Designing a nanobody against urease subunit gamma

The target is urease subunit gamma from Haemophilus influenzae.

Target sequence: MHLTSREQEKLMLFLAGELAAKRKARGVKLNYPETIAYIASHLQEAARDGMSVAEVMQYGSTLLTVDDVMEGVAEMVHEVQIEATFPDGTKLVTVHNPIR

Starting nanobody, numbered sequentially along the chain: EVQLVESGGRLVRTGGSLRLSCAASGFTGDIVQLGWFRQAPGKEREVVAAILIRLGSDWHADFVKGRFTISRDNAKNTVYLQMNSLKPEDTAVYYCAARVRGRSDSIEEYWGQGTQVTVSS

Computed backbone of the complex, before any changes:
Amino acid sequence: MHLTSREQEKLMLFLAGELAAKRKARGVKLNYPETIAYIASHLQEAARDGMSVAEVMQYGSTLLTVDDVMEGVAEMVHEVQIEATFPDGTKLVTVHNPIR
Amino acid sequence: EVQLVESGGRLVRTGGSLRLSCAASGFTGDIVQLGWFRQAPGKEREVVAAILIRLGSDWHADFVKGRFTISRDNAKNTVYLQMNSLKPEDTAVYYCAARVRGRSDSIEEYWGQGTQVTVSS
Repeated sequence: MHLTSREQEKLMLFLAGELAAKRKARGVKLNYPETIAYIASHLQEAARDGMSVAEVMQYGSTLLTVDDVMEGVAEMVHEVQIEATFPDGTKLVTVHNPIR
Repeated sequence: EVQLVESGGRLVRTGGSLRLSCAASGFTGDIVQLGWFRQAPGKEREVVAAILIRLGSDWHADFVKGRFTISRDNAKNTVYLQMNSLKPEDTAVYYCAARVRGRSDSIEEYWGQGTQVTVSS
């Protein structure tokens, strides 16, 4: 199997996001990398399922609350950005201050 | 034949409540999203709320949070929008929509014909 660097990065993000989701489901408060991976992986899947850029940005703000993450993490996560393919092209999508 | 049929739209007074229904049938692919959108005269269509079937969650747009609730009858392919504390700015045609993953792994969008909600002063 031959994967490009970009394909390897997306696979690693998916795995990291799945691990973060399992930890959250156990009641574990997420650290910084887990928080980034959780949000970014959910945005990727939403885009894959046909959500528009605007919808992905709104959805991203609903994923985690302050209580879902370790103390200080909400303040550290200023934004989460993904690259995803939409019907009109590949675009960067940025969710600002996603933890509310 | 793919069909989305909205019902329940009518005239209500400010502060009133209304429940919209959408019956979905005829799909041959995997439904990945069911949702409600609205379009007011002279404005762009906007998402109100959606159920993300494959992701196991739902979400609501900020402008309706706490007032509107999306739900699904698991025994039926029916999605609901409960609208409370209605305001004149909620006046719009409300559309039910489905996003379906087809056999070629493409996403297809299906829309109902819409139901008019009018909120009077």

All structures and binding effects here are computed predictions, not measurements.

Trial 1. What's the likely effect of R54T+D58I? In the binder's CDR2 loop, R54 only grazes target D49, and D58 has no lasting contact. Prediction: Likely no real change. T54 hydrogen bonds to D49 and binder L55 settles against target A46, but binder V32 leaves D49, so the changes may cancel out. The starting design remains the parent, the best design so far, on which each trial builds.

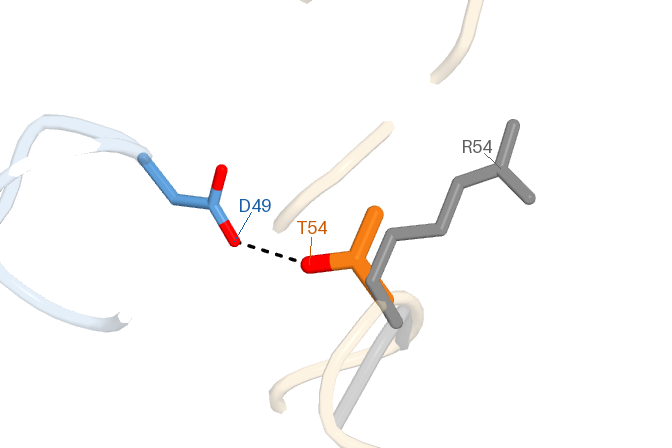
R54T beside target D49, with the old side chain in gray, the new one in orange and the target in blue. These views use one predicted model apiece and draw its polar contacts as dashes; the text goes by what most predictions agree on, which may be fewer bonds.

Trial 2. Does Q33M+G56R+D58I+R103P leave the binder's affinity intact? Of the four, only Q33 in CDR1 steadily touches the target, resting against M51. Prediction: No, affinity is expected to drop. No reliable binding pose emerges, so there are no new contacts to interpret, and no single replacement can be blamed.

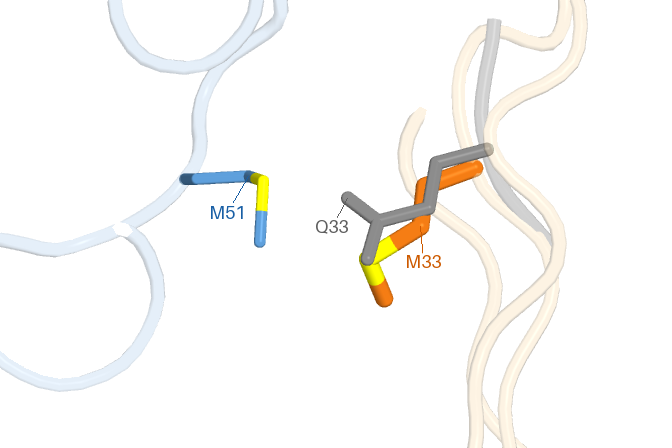
The Q33M replacement, shown with target M51.

Trial 3. Does the V32Y+R54H+S57I+W59Y variant hold on to the target more tightly? Binder V32 leans on target D49, while R54 and S57 brush target D49 and Y59, respectively. Binder W59 lies across target M51, E55, Q58 and Y59. Prediction: Seemingly not; its modelled grip loosens sharply, and its placement becomes uncertain. Tyrosine may cover that patch less well than tryptophan's double ring, though the other replacements could also be responsible.

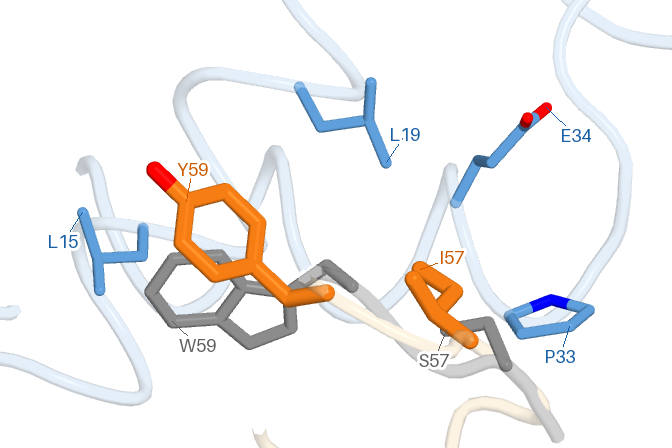
W59Y and S57I with target L15, L19, P33 and E34, the parent overlaid on the variant's pose.

Trial 4. Is Q33E+R99K+R103P+S106E likely to strengthen binding? Binder Q33 touches target M51. In CDR3, R99 lies against target G50, hydrogen bonds to its backbone and forms a salt bridge with target E55; R103 and S106 have no regular partners. Prediction: No, it probably weakens it. The modelled pose is too doubtful to show why, but two added glutamates may suit this acidic site poorly.

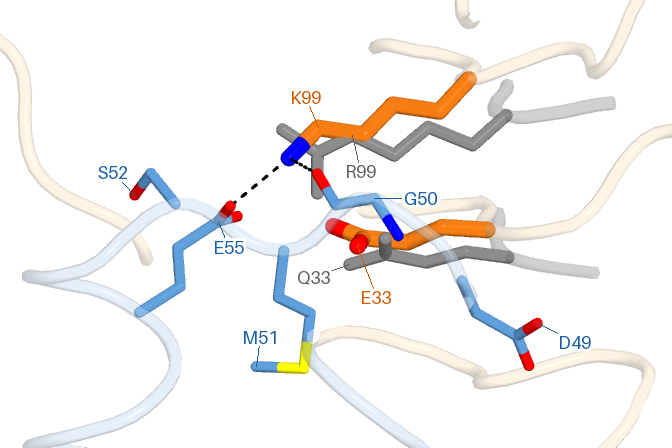
R99K and Q33E, shown with target D49, G50, M51 and E55.

Trial 5. What's the likely effect of R99I+I107T? Binder R99 links target G50 and E55, and I107, also in CDR3, sits against target D49 and G50. Prediction: Likely a large loss in binding, with no dependable pose. Isoleucine's side chain can supply neither arginine's salt bridge nor its hydrogen bond, and threonine offers less nonpolar surface at 107. Either could contribute.

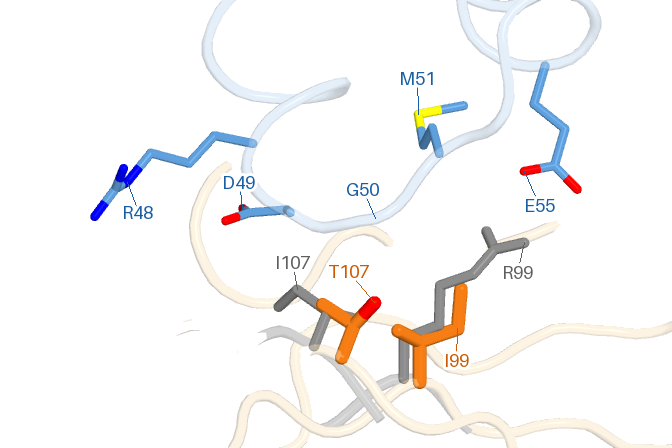
R99I and I107T with target R48, D49, G50, M51 and E55.

Trial 6. Does S57L+W59I leave affinity intact? Binder S57 skims target Y59, beside the broad patch that binder W59 covers from target M51 to Y59. Prediction: No, computed affinity falls steeply, and the binder cannot be placed with confidence. Losing the large aromatic surface is a plausible cause, although its effect cannot be separated from that of leucine at 57.

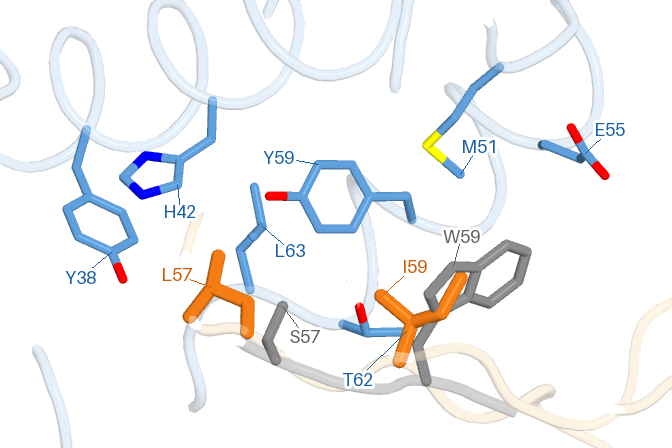
W59I and S57L amid target residues including M51, E55, Y59 and T62.

Trial 7. Does the L52Y variant hold the target more tightly? L52, in the binder's CDR2, nestles against target M51 and Y59. Prediction: Seemingly not; its predicted grip is far looser, with no convincing pose. Here one replacement accounts for the whole loss. A compact leucine appears to fit between these largely nonpolar side chains, whereas tyrosine may be too long or bury its hydroxyl without a partner.

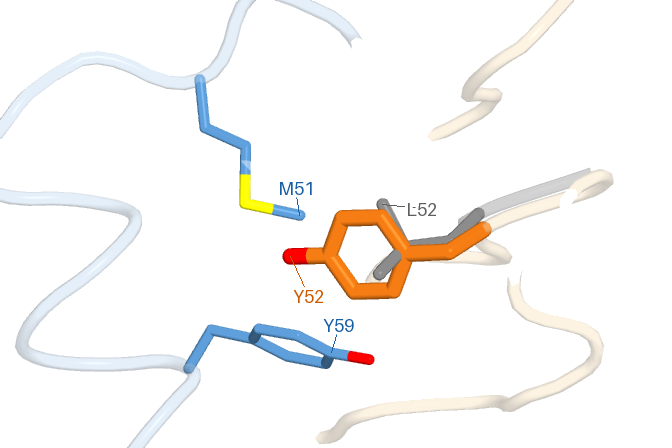
L52Y, shown with target M51 and Y59.

Trial 8. Is Q33A+W59R+R101Y+D105W likely to strengthen binding? Binder Q33 and W59 both touch target M51, with W59 extending to E55, Q58 and Y59. Binder R101 and D105 form salt bridges with target D49 and R48, respectively, though R101 also lies near the like-charged R48. Prediction: No, it probably weakens it greatly. No trustworthy pose results. Giving up two salt bridges and the tryptophan may simply remove too much at once.

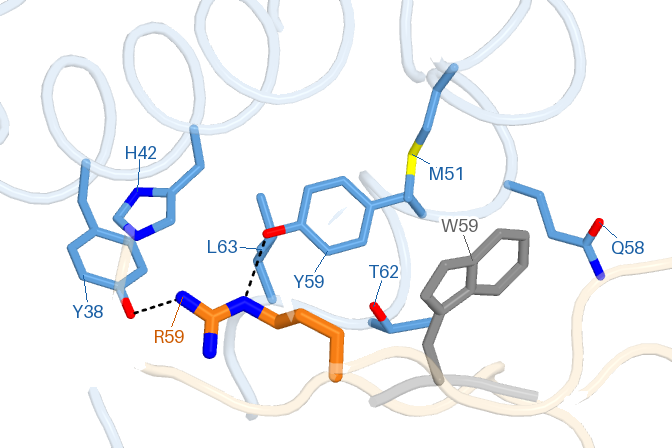
W59R with target residues including M51, Q58, Y59 and T62.

Trial 9. What's the likely effect of S57D? The binder's serine makes only glancing contact with target Y59. Prediction: Likely a gain in binding. D57 now hydrogen bonds to Y59. Aspartate reaches farther than serine, and its carboxylate is a good acceptor for a tyrosine hydroxyl, which probably explains the improvement. The S57D variant becomes the parent.

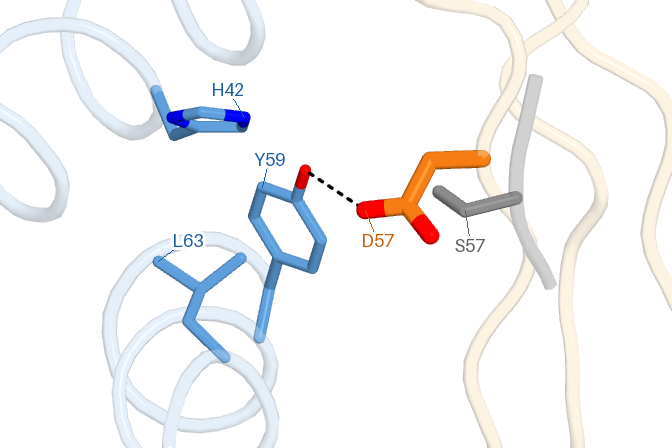
S57D, shown with target H42, Y59 and L63.

Trial 10. Does G29S+R54T leave affinity intact? Binder G29, in CDR1, has no stable contact, while R54 in this parent lies against target D49 and forms salt bridges with both E45 and D49. Prediction: No, predicted affinity actually increases. S29 finds no partner, and T54 hydrogen bonds to D49. A short polar side chain may cost less to hold in place than a flexible arginine. However, R54T+D58I was neutral in the starting design, so context appears to matter and neither replacement earns sole credit. Both carry forward.

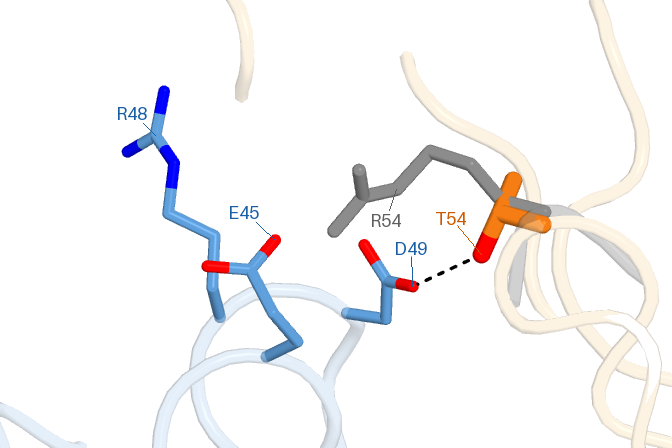
R54T, shown with target E45, R48 and D49.

Trial 11. Does the R99K variant hold on more tightly? Binder R99 engages the backbone of target G50 and the charge of target E55. Prediction: Seemingly not; its modelled grip loosens. K99 keeps the same kinds of contact, but binder Q33 lets go of target D49, and framework residue F37 comes away from target E55. Positive charge alone seems insufficient: arginine's flat guanidinium group, with its several hydrogen bond donors, may seat the binder in a way lysine cannot.

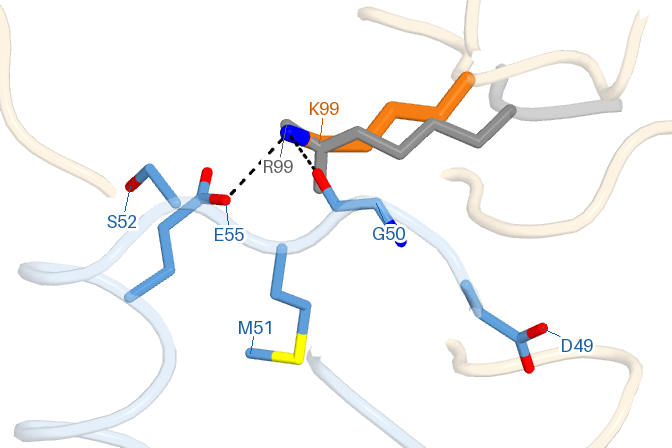
R99K with target D49, G50, M51, S52 and E55.

Trial 12. Is R103P+S106E likely to strengthen binding? Neither of these CDR3 residues keeps contact with the target. Prediction: No, it is probably neutral. The new residues also stay unengaged, which may be why the loop tolerates a rigid proline and a shift in charge. The parent is unchanged.

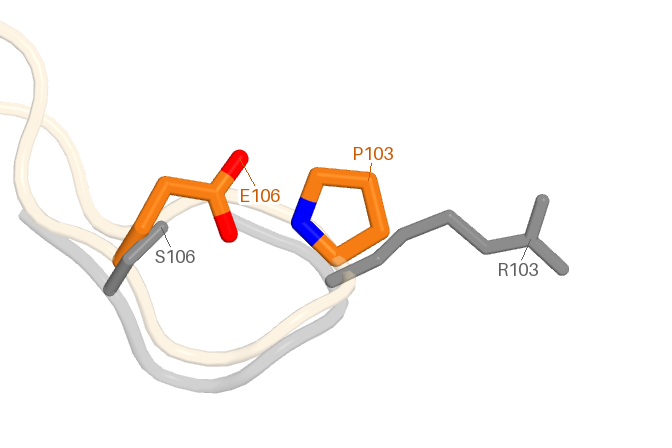
R103P and S106E, with no target residue near enough to draw.

Trial 13. What's the likely effect of R99K+R103P? Binder R99 holds target G50 and E55, while R103 has no consistent partner. Prediction: Likely a loss in binding. K99 retains the hydrogen bond and salt bridge but sits less snugly on G50, and binder V32 and Q33 lose target D49. In the framework, D62 gains a hydrogen bond to target S61, and K65 meets the like-charged target R100. Lysine at 99 is the likelier cause, given its effect alone.

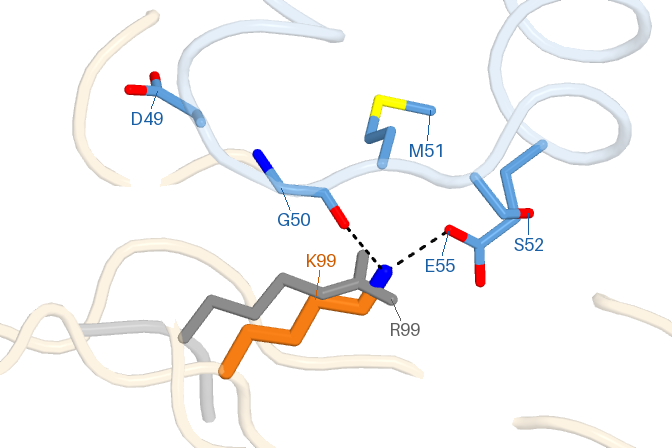
R99K in the R99K+R103P variant, with target residues including G50 and E55.

Trial 14. Does G56R+R99K leave affinity intact? Binder G56, in CDR2, makes no sustained contact, whereas R99 bridges target G50 and E55. Prediction: No, affinity is predicted to drop. R56 stays free and K99 keeps arginine's partners, but binder Q33 loses target D49 and framework V47 loses target E55. This again suggests a preference for arginine at 99, which the parent retains.

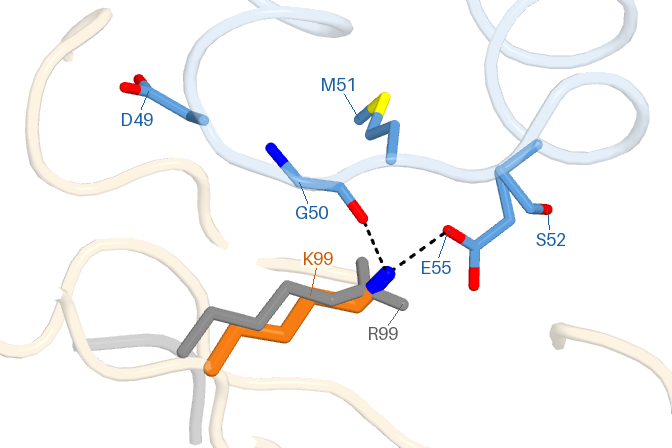
R99K in the G56R+R99K variant, with target D49, G50, M51 and E55.

Trial 15. Does the D30E variant grip the target more tightly? D30, in the binder's CDR1, has no regular target partner. Prediction: Seemingly not; its computed grip stays similar. E30 has no partner either. Binder Q33 loses its hydrogen bond to target D49, V47 its contact with target E55, and D62 its salt bridge with target R100, so those contacts appear dispensable. The replacement is not kept.

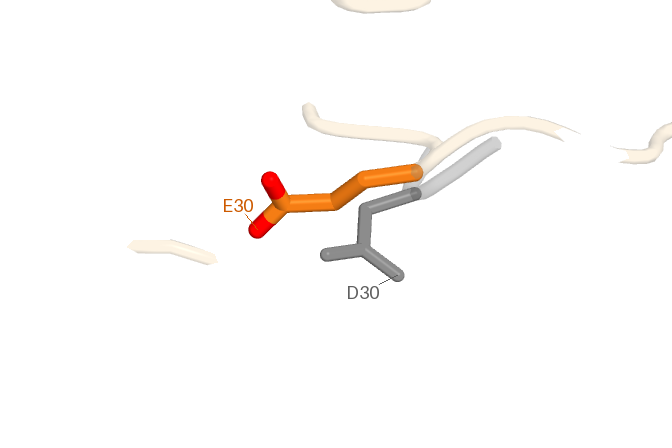
D30E, with no target residue within drawing range.

Trial 16. Is Q33S+G56R+R103P+S106E likely to strengthen binding? Binder Q33 touches target D49 and M51 and hydrogen bonds to the D49 backbone; the other three lack steady contacts. Prediction: Yes, likely, but only slightly. None of the four new residues engages the target consistently, so the contacts do not explain the gain. It also suggests that lost Q33 contacts alone do not account for the R99K results. All four replacements join the parent.

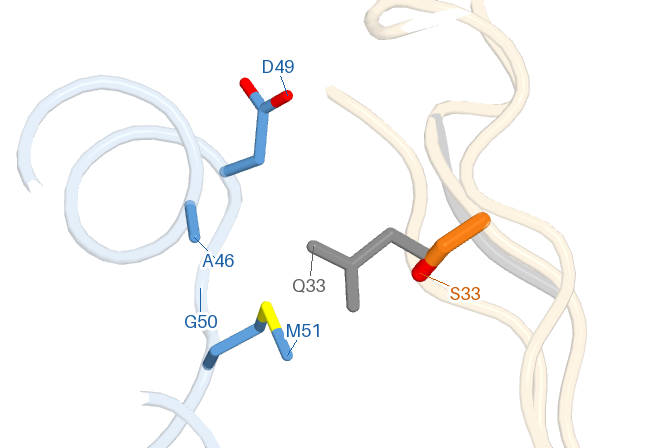
Q33S, shown with target A46, D49, G50 and M51.

Trial 17. What's the likely effect of L52F+D57V+W59F+R99E? Binder L52 and W59 share target M51 and Y59, with W59 also reaching Q58 and T62. Binder D57 hydrogen bonds to target Y59, and R99 holds target G50 and E55. Prediction: Likely a large loss in binding, with no credible pose. Glutamate at 99 could repel E55, valine cannot replace the aspartate's hydrogen bond, and the phenylalanines may fit poorly. Their separate shares are unknown.

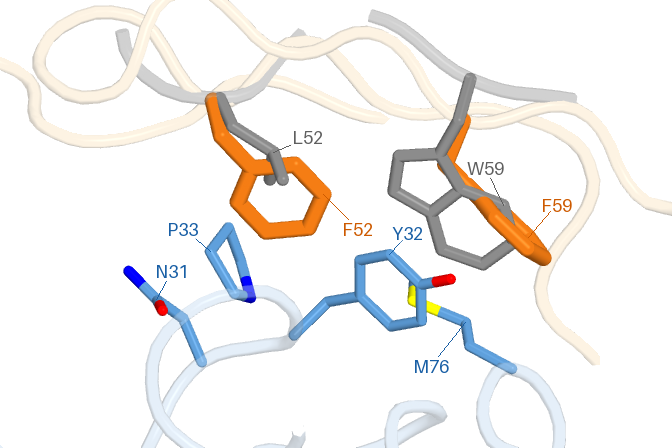
L52F and W59F with target N31, Y32, P33 and M76, the parent overlaid on the variant's pose.

Trial 18. Does R99H+D105I leave affinity intact? Binder R99 pairs with target E55 and contacts G50, while binder D105 pairs with target R48. Prediction: No, expected affinity drops sharply, and the pose is unresolved. Histidine is shorter than arginine and mostly neutral, and isoleucine is uncharged, so both salt bridges are probably lost.

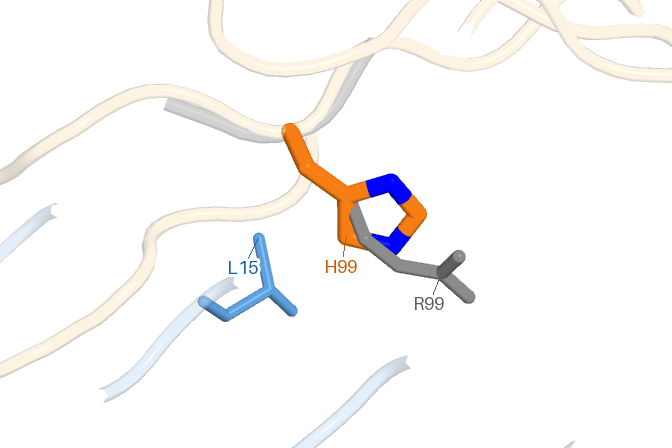
R99H with target L15, the parent superimposed on the variant's pose.

The best design overall comes from trial 16 and carries G29S+Q33S+R54T+G56R+S57D+R103P+S106E. It is predicted to bind far better than the starting nanobody, with moderate confidence in its modelled interface.

Final sequence: EVQLVESGGRLVRTGGSLRLSCAASGFTSDIVSLGWFRQAPGKEREVVAAILITLRDDWHADFVKGRFTISRDNAKNTVYLQMNSLKPEDTAVYYCAARVRGPSDEIEEYWGQGTQVTVSS

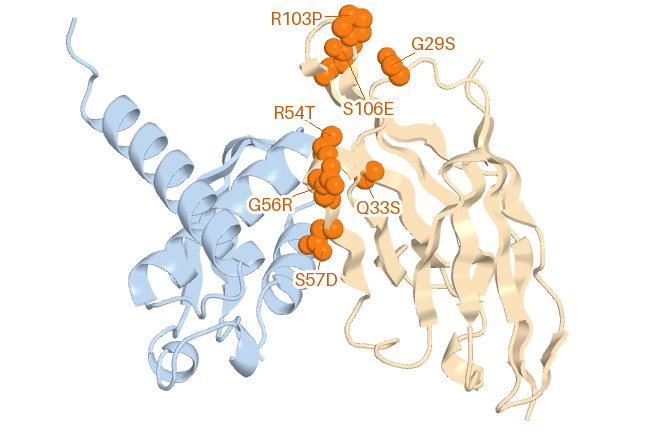
The final complex, with the target in pale blue, the binder in pale orange and side chains that differ from the start as orange spheres.

So what does this target want from a binder? The predictions favor a fitted nonpolar center over target M51 and Y59, supplied by a compact leucine at binder position 52 and a broad tryptophan at 59. Beside it, they favor short hydrogen bonding side chains: aspartate at 57 for target Y59 and, less certainly, threonine at 54 for target D49.

In CDR3, they favor arginine at 99, which reaches both the G50 backbone and E55 on the target. The final design also keeps binder R101 and D105 paired with target D49 and R48, and binder I107 against target D49 and G50, though none of these three is tested alone.

The clearest things to avoid are tyrosine at binder position 52 and lysine at 99, each of which lowers predicted binding by itself. Every variant that replaces W59 or R99 also fares worse. Binder positions 30, 103 and 106, which make no lasting contact, appear much more forgiving.